# Side-chain substitutions in a minibinder against a fungal BTB domain-containing protein

The target is a BTB domain-containing protein from Diplodia seriata, possibly a single domain of it. The site spans helices and a connecting loop, with hydrophobic side chains flanked by charged ones.

Target sequence: MELPVTDANTFQMFVEWLYSRKLLLDPMEEELARMRMLPDLAFLYIFADNYDVPLLERDTMDAIISCAQKDYALPDSEVISHVYDNLPEDSPLCRLLAHEYARTGQALAGSPDDWPDRFVFEAFNATMRAKERRSALVRPAHDCTYHQHTTEAQKRACINR

Starting minibinder: MSLKEERKKLKEKLEKTREAINILENDYFKGDLKKELKEDGSEYGKQLAKLLEFMFEYFQKLEKKLEKELEEVEEEEEEEEEEEEEEEE

Predicted starting complex, target first:
């Protein structure tokens, strides 16, 4: 059951994207955007996965990467848990969120029960490897590392856009 | 999920947790990583050091939690086996 998908905000973002092909990156105040965009986009990514909307999934991932590179606030444990509960084990979003915590050094607040263990292990592994891959931590917005492609032609089209 | 499947998953997670603790003890605390991150002088190096030490505490707490849960599952497994034997008589 994904009821009215966790909230009406996600559905509104989807409808606006359908009509404009844009996500809500600019309309809200800068301070509010810094706090809310990454959680909002994570919910939209889950929505795109649930309803099998690949172009929205890709556009949402690109927006997430862009916001993360601008040091927008990373989702808290409640949102991270929701992501892990609603996406496949090998989801690119799960990897990206853990890698962003490792890249920024963001502390894991709260208790062990608040965090998915797979998230903590992935972040730990990424943190231990960060020194060896420092150049790879700064990536262009349309880097395909966190995209899902089924053919080489899709991958080349995504890279060249 | 059966009690045996739950016990197996808990044991696997406990093993991974202990590996993470050992890596931090050997590479970060006893090794050079902690010193290298702090001597790097960058804010990034300082933040990574803080994160790794936080994860060390996280994994230590997780280890204790998992040991307790595993003990409880093993006790329930023994009780279930005893009940099954009595019912077959």
């Amino acid at each position: 059951m994904e009821l009215p998908v966790t909230d009406a905000n996600t559905f509104q973002m989807f409808v606006e994207w359908l009509y404009s092909r844009k996500l809500l990156l600019d309309p809200m105040e800068e301070e509010l955007a810094r706090m809310r965009m990454l959680p909002d986009l994570a919910f939209l990514y889950i929505f795109a996965d649930n309803y099998d909307v690949p172009l929205l999934e890709r556009d949402t991932m690109d927006a997430i990467i862009s916001c993360a590179q601008k040091d927008y606030a990373l989702p808290d444990s409640e949102v991270i848990s929701h992501v892990y509960d609603n996406l496949p084990e090998d989801s690119p979003l799960c990897r990206l969120l853990a890698h962003e915590y490792a890249r920024t050094g963001q502390a894991l607040a709260g208790s062990p029960d608040d965090w998915p263990d797979r998230f903590v292990f992935e972040a730990f592994n990424a943190t231990m490897r960060a020194k060896e891959r420092r150049s790879a931590l700064v990536r262009p917005a349309h880097d395909c590392t966190y995209h899902q492609h089924t053919t080489e032609a899709q991958k080349r089209a995504c890279i060249n856009r | 999920m059966s009690l045996k499947e739950e016990r197996k998953k808990l044991k696997e997670k406990l093993e991974k947790t202990r590996e993470a603790i050992n890596i931090l003890e050997n590479d970060y605390f006893k090794g050079d990583l902690k010193k290298e991150l702090k001597e790097d002088g960058s804010e990034y190096g300082k933040q990574l050091a803080k994160l790794l030490e936080f994860m060390f505490e996280y994994f230590q707490k997780l280890e204790k939690k998992l040991e307790k849960e595993l003990e409880e599952v093993e006790e329930e497994e023994e009780e279930e086996e005893e009940e099954e034997e009595e019912e077959e008589e």

All structures and binding outcomes here are computed predictions, not experimental measurements. The binder has 89 residues, so every residue numbered above 100 belongs to the target. Each design is built from, and compared with, the best design so far.

## 1. Y44F

Binder Tyr44, in helix 3, grazes target Ala102, Arg103 and Ala130. The design scores below the start. Phe44 meets Arg103, Thr104 and Arg134, contacts that do not explain the decline.

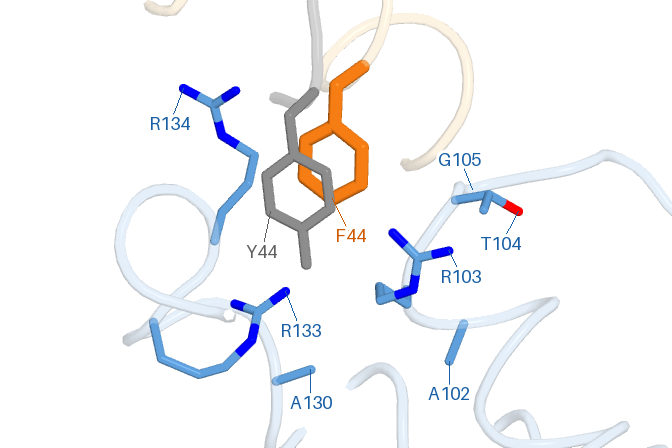
Y44F near target Arg103, Thr104 and Arg134, with the old side chain gray, the new one orange and target residues blue. The close-ups each come from a single predicted structure, whose polar contacts are dashed; a bond that most other predictions lack is treated as absent in the text.

## 2. F59V

Phe59, in helix 3, rests against target Val120, Phe121 and Phe124. Valine comes out far behind in the prediction, with no reliable binding pose. It is probably too short to fill this hydrophobic patch.

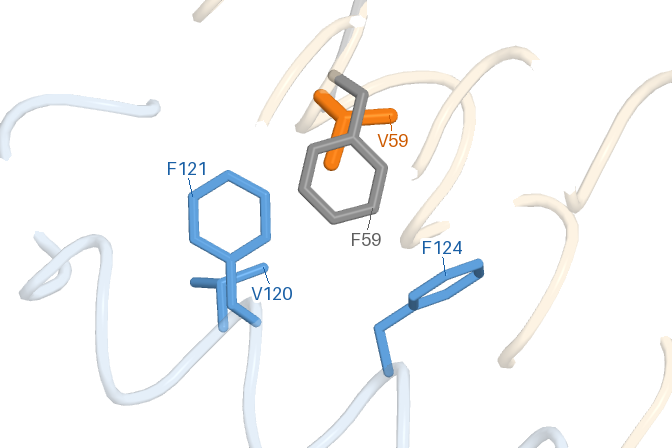
F59V laid onto the earlier pose, beside target Val120, Phe121 and Phe124.

## 3. T17S + Y58K + L62F

Thr17, in helix 1, brushes target Phe121. In helix 3, Tyr58 contacts Pro112 and Val120 and hydrogen-bonds to Asp117, which Leu62 also touches. This combination scores far below the start and cannot be placed with confidence. Losing the ring at 58 is a plausible cause, though not an isolated one.

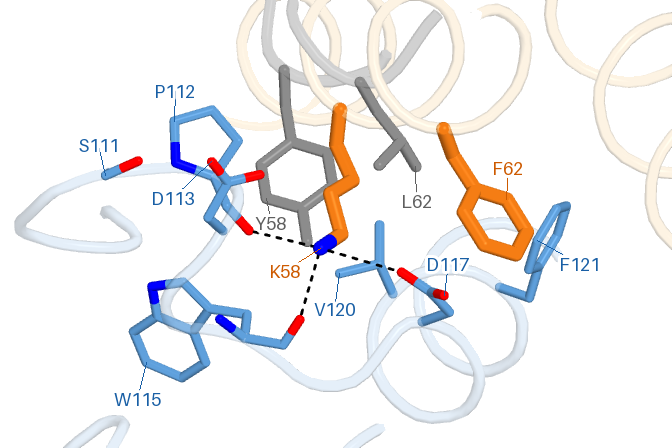
Y58K and L62F near target Pro112, Asp117 and Val120.

## 4. Y58F

This substitution removes only the hydroxyl of Tyr58, which hydrogen-bonds to target Asp117. The design comes out far ahead and is carried forward. Phe58 keeps Pro112 and Val120 and lies against Asp117. The hydrogen bond may not have repaid the cost of stripping water from the hydroxyl.

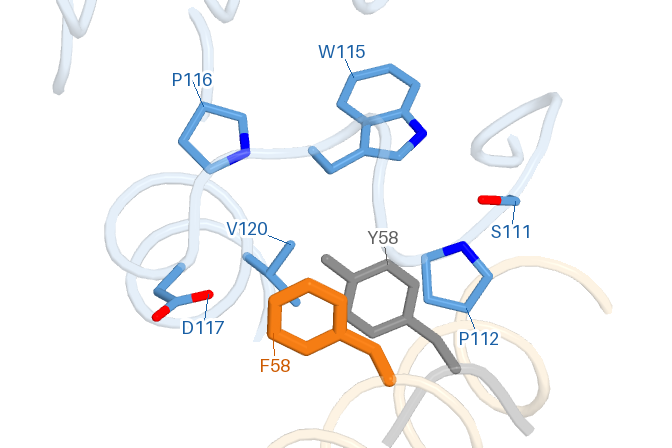
Y58F among target Pro112, Asp117 and Val120.

## 5. L33F

In the best design so far, Leu33 of helix 2 leans on target Lys131. Phenylalanine scores above it and is retained. The partner is unchanged, but a broad ring may cover the lysine's hydrocarbon stem better.

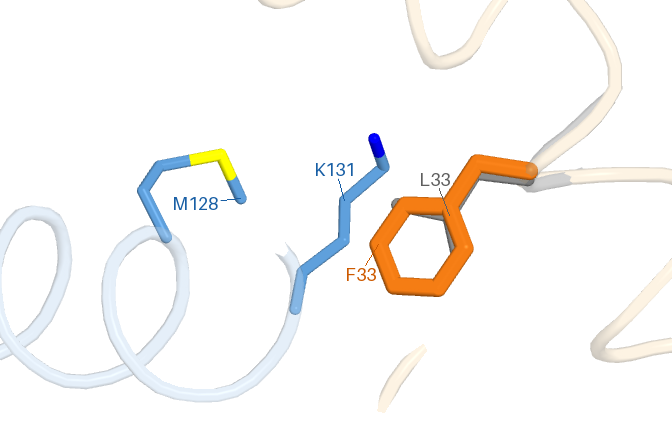
L33F beside target Met128 and Lys131.

## 6. L52F

Leu52, in helix 3, only skims target Thr127 and Met128. The prediction puts this design behind. Phe52 engages both more fully, but binder Ile23 loses Met128, suggesting that the ring displaces a neighbor.

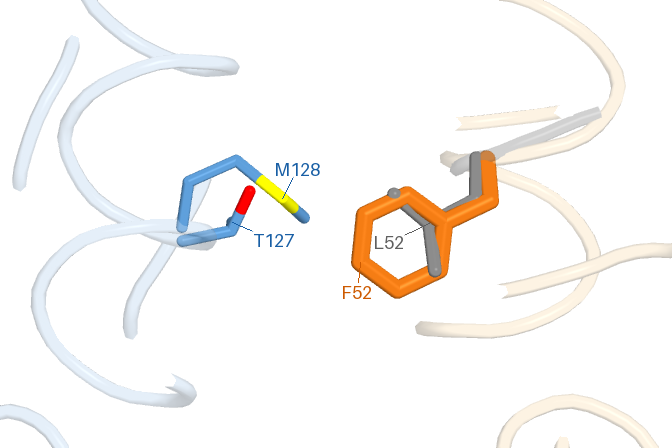
L52F beside target Thr127 and Met128.

## 7. F54L + F58Y + K61Q

Binder Phe54 covers target Leu108, Ser111, Pro112 and Trp115; Phe58 meets Pro112, Asp117 and Val120; Lys61 touches Pro112. The design falls far behind, without a dependable pose. It reverses the favorable Y58F and shrinks residue 54, either of which could loosen the fit around Pro112.

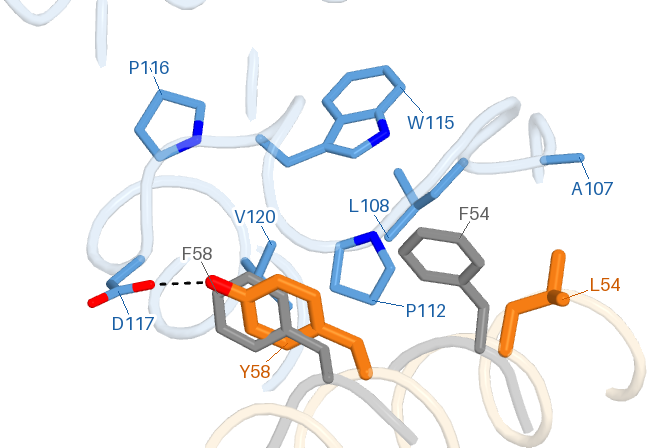
F58Y and F54L near target Leu108, Pro112 and Trp115.

## 8. K16E + L51M + E57I

Lys16, in helix 1, contacts target Phe121. In helix 3, Leu51 meets Gly105 and Leu108, while Glu57 has no stable partner. The design scores above the best design so far, and all three substitutions are kept.

Glu16 retains Phe121 and adds a salt bridge to Arg118, Met51 holds Leu108, and Ile57 grazes Pro112. Binder Leu48, Leu52 and Met55 gain contacts with Thr127, Phe124 and Leu108, respectively. Charge pairing and closer helix packing may both contribute, but their effects cannot be separated.

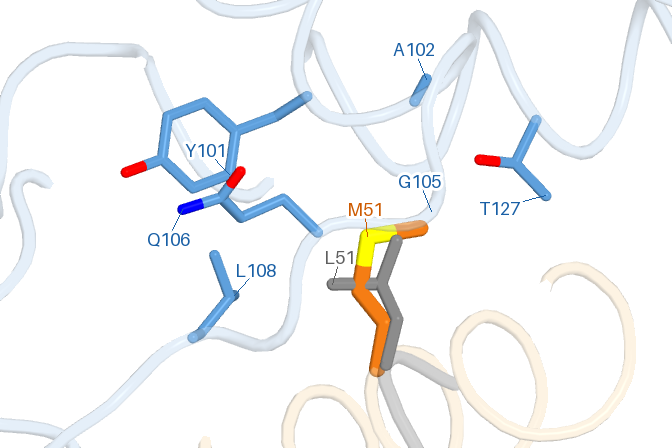
L51M near target Gly105 and Leu108.

## 9. A20M + Q47Y + M51Q

Binder Ala20 touches target Phe124, Gln47 touches Gly105, and Met51 touches Leu108. The outcome is about level, and the design is not adopted. Met20 spans Phe121 and Phe124, Tyr47 stays on Gly105, and Gln51 hydrogen-bonds to the backbone of Tyr101 and Gln106. The cost of burying a polar amide may offset these additions.

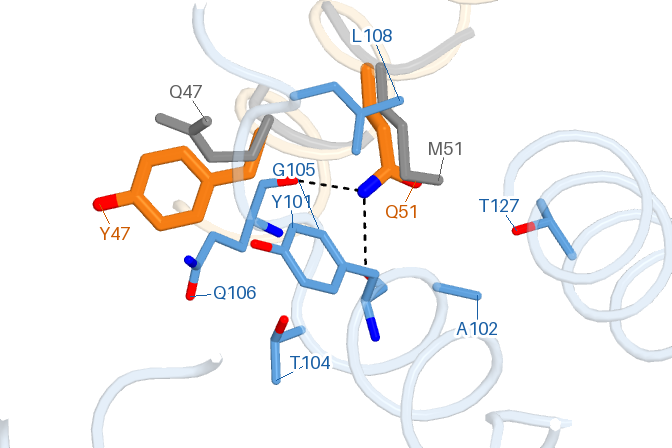
M51Q and Q47Y near target Tyr101, Gly105 and Gln106.

## 10. L48Q

Leu48, in helix 3, sits against target Thr127. The prediction is essentially unchanged, so leucine stays. Gln48 keeps the contact, while binder Met51 shifts from Leu108 to Thr127. The small, polar threonine seems to accept either partner.

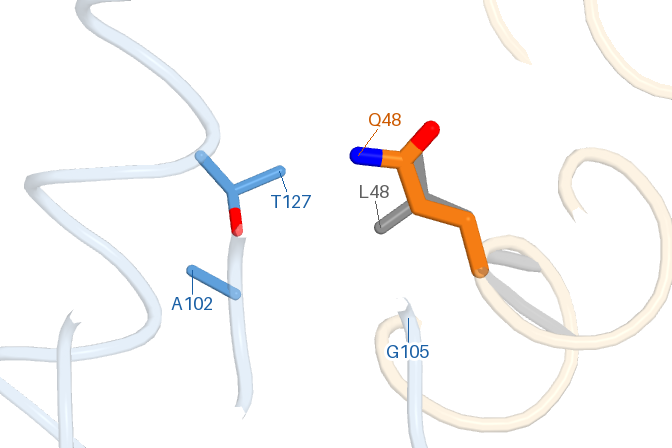
L48Q near target Ala102, Gly105 and Thr127.

## 11. E16I + M55Y + F58Y

Binder Glu16 pairs with target Arg118; Met55 lies among Leu108, Val120, Ala123 and Phe124; Phe58 contacts Pro112, Trp115, Asp117 and Val120. Together the substitutions score far below the best design so far. Ile16 loses the salt bridge, Tyr55 loses Leu108, and Tyr58 regains its Asp117 hydrogen bond but leaves Trp115. Any of these losses could matter.

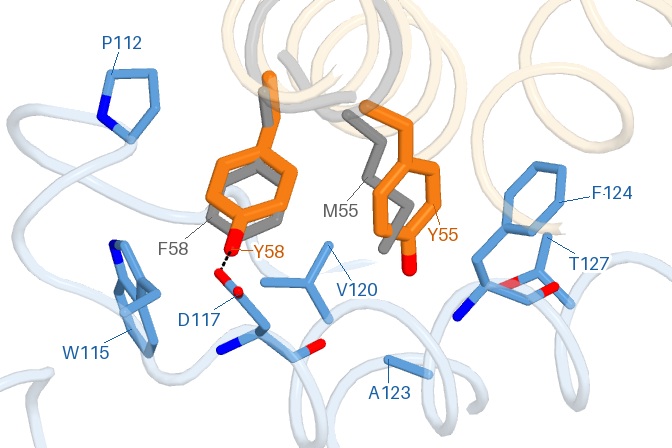
M55Y and F58Y near target Asp117, Val120 and Phe124.

## 12. K13Y + T17V + A20F

Along helix 1, Lys13 forms a salt bridge with target Asp117, Thr17 brushes Phe121, and Ala20 meets Phe124. This design comes out behind. All three new residues reach Phe121, Phe20 adds Asn125, and Tyr13 hydrogen-bonds to Asp117. The extra packing perhaps fails to replace the lost charge pair.

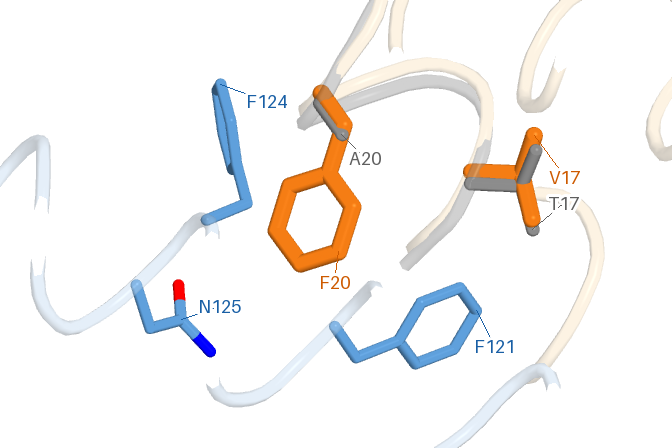
A20F and T17V beside target Phe121, Phe124 and Asn125.

## 13. L52T + I57E + L62G

Binder Leu52 contacts target Phe124, Ile57 grazes Pro112, and Leu62 meets Asp117 and Phe121. The result is below the best design so far. Thr52 only skims Thr127, and Glu57 and Gly62 make no lasting contact. Reduced hydrophobic coverage is a likely cause, and glycine may also destabilize the helix.

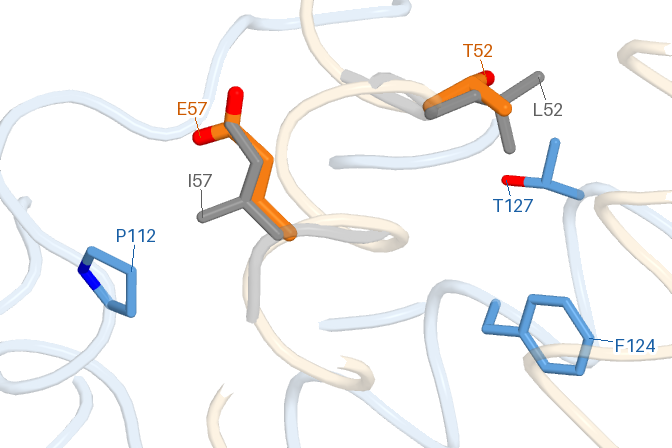
L52T and I57E with target Pro112, Phe124 and Thr127.

## 14. F33D

Binder Phe33 lies across target Met128 and Lys131. Aspartate scores about the same and is not kept. Binder Asp33 and Asp27 both form salt bridges with Lys131, while Leu48, Met51 and Leu52 lose contacts. Charge pairing appears to compensate for lost packing.

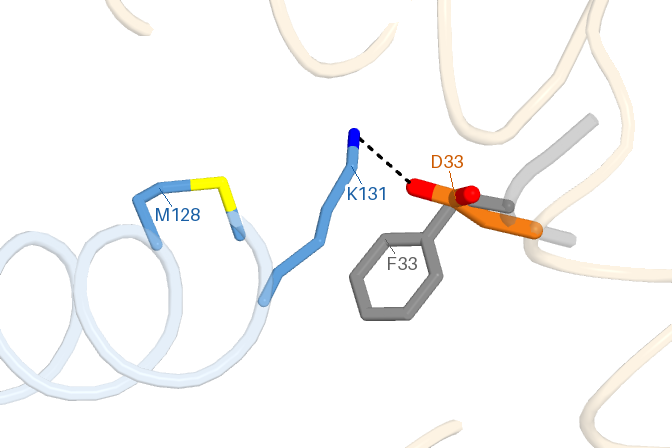
F33D beside target Met128 and Lys131.

## 15. L52W + F54E + L62Y

Binder Leu52 touches target Phe124, Phe54 covers the patch around Leu108 and Trp115, and Leu62 meets Asp117 and Phe121. The prediction places this design far behind. Trp52, Glu54 and Tyr62 hydrogen-bond to Thr127, the Leu108 backbone and Asp117, respectively, but Glu54 leaves Ser111, Pro112 and Trp115. The new bonds probably cannot make up for exchanging a ring for a charge at a largely nonpolar patch.

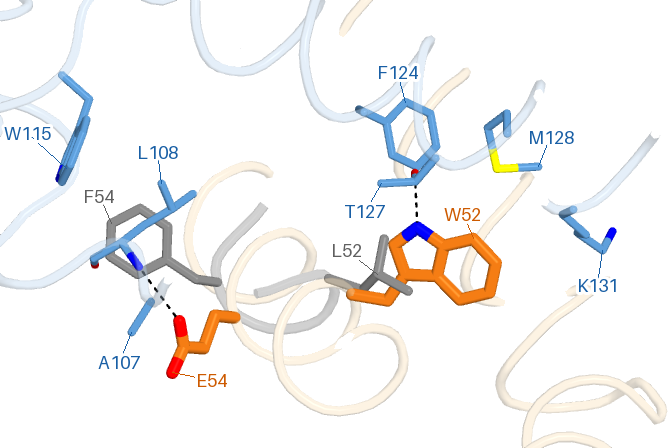
F54E and L52W near target Leu108, Trp115, Phe124 and Thr127.

## 16. F33P + F54L + F59M

Binder Phe33 contacts target Met128 and Lys131, Phe54 the Leu108 patch, and Phe59 the Val120, Phe121 and Phe124 cluster. Replacing all three leaves the design far behind, with no trustworthy pose. The lost rings may explain this, although proline could also disrupt helix 2.

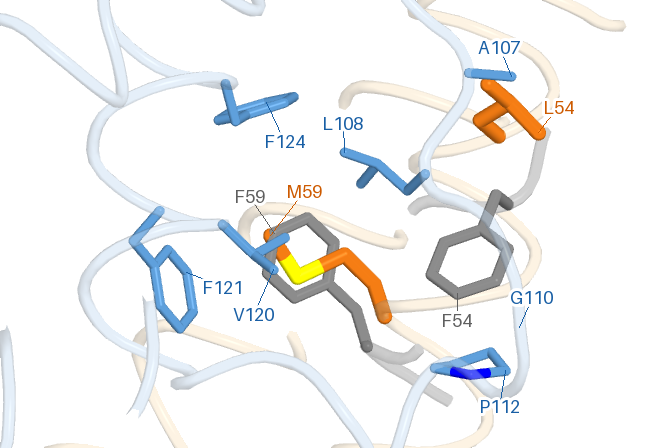
F54L and F59M near target Leu108, Pro112, Phe121 and Phe124.

## 17. Y44F + M55L + I57K

Binder Tyr44 now rests on target Thr104 and Gly105, Met55 bridges Leu108 and the helix bearing Phe124, and Ile57 grazes Pro112. The design scores far below the best design so far. Phe44 keeps its partners, but Leu55 reaches only Phe124, Lys57 has no steady partner, and binder Leu48, Met51 and Leu52 lose contacts. Branched leucine may fit less well than flexible methionine, and Y44F was already unfavorable alone.

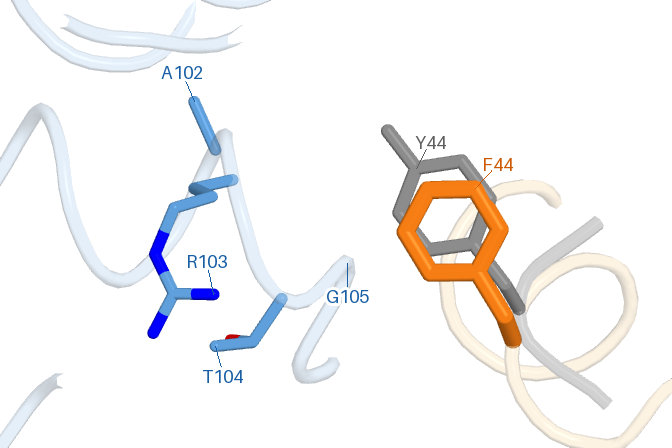
Y44F beside target Thr104 and Gly105.

## 18. Y44S + M51H + L62Y

Binder Tyr44 meets target Thr104 and Gly105, Met51 meets Leu108, and Leu62 meets Asp117 and Phe121. This set comes out far behind. His51 and Tyr62 keep those partners, but Ser44 disengages and binder Lys13 loses its salt bridge to Asp117. Serine is probably too short, and Tyr62 may crowd Lys13.

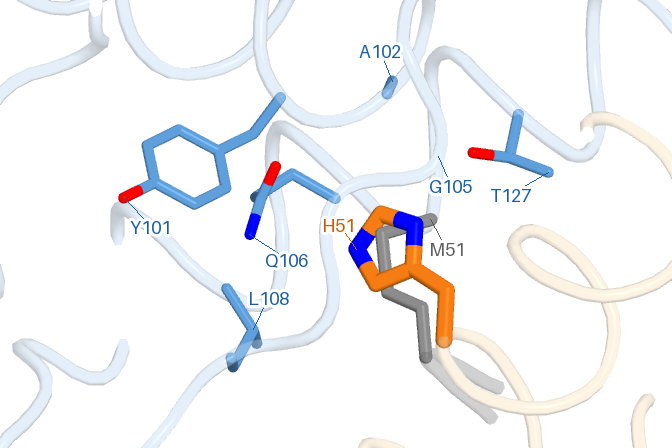
M51H near target Tyr101, Gly105 and Leu108.

## The best design and what the target favors

Design 8 is the best overall, carrying K16E + L33F + L51M + E57I + Y58F. It scores far above the start, and its interface is predicted with confidence.

Final sequence: MSLKEERKKLKEKLEETREAINILENDYFKGDFKKELKEDGSEYGKQLAKMLEFMFIFFQKLEKKLEKELEEVEEEEEEEEEEEEEEEE

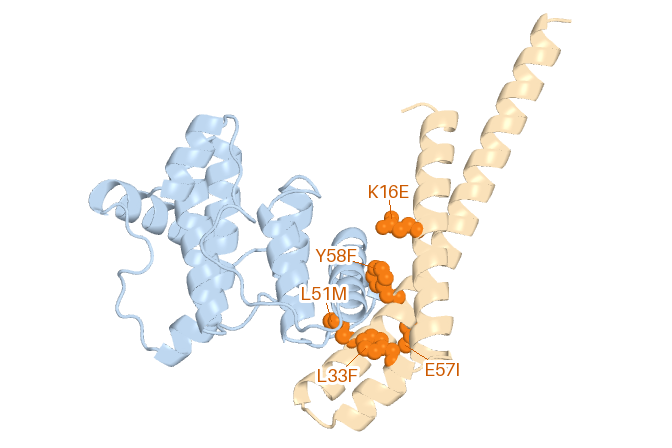
The final complex, with the target pale blue, the binder pale orange and side chains that differ from the start as orange spheres.

The predictions favor a hydrophobic face on binder helix 3: Phe54 and Phe58 around target Pro112 and Trp115, Met55 between Leu108 and Phe124, and Phe59 against Val120, Phe121 and Phe124. Single substitutions support phenylalanine at 58 and 59, tyrosine at 44 and leucine over phenylalanine at 52. Evidence for Phe54, Met55 and Leu62 comes only from combined changes, as does that for the flanking salt bridges from binder Lys13 and Glu16 to target Asp117 and Arg118.

The periphery is more tolerant: position 33 accepts a phenyl ring or an acid beside target Lys131, and position 48 accepts leucine or glutamine. The predictions disfavor shrinking or charging the central rings, restoring the hydroxyl at 58, and trading core packing for additional hydrogen bonds.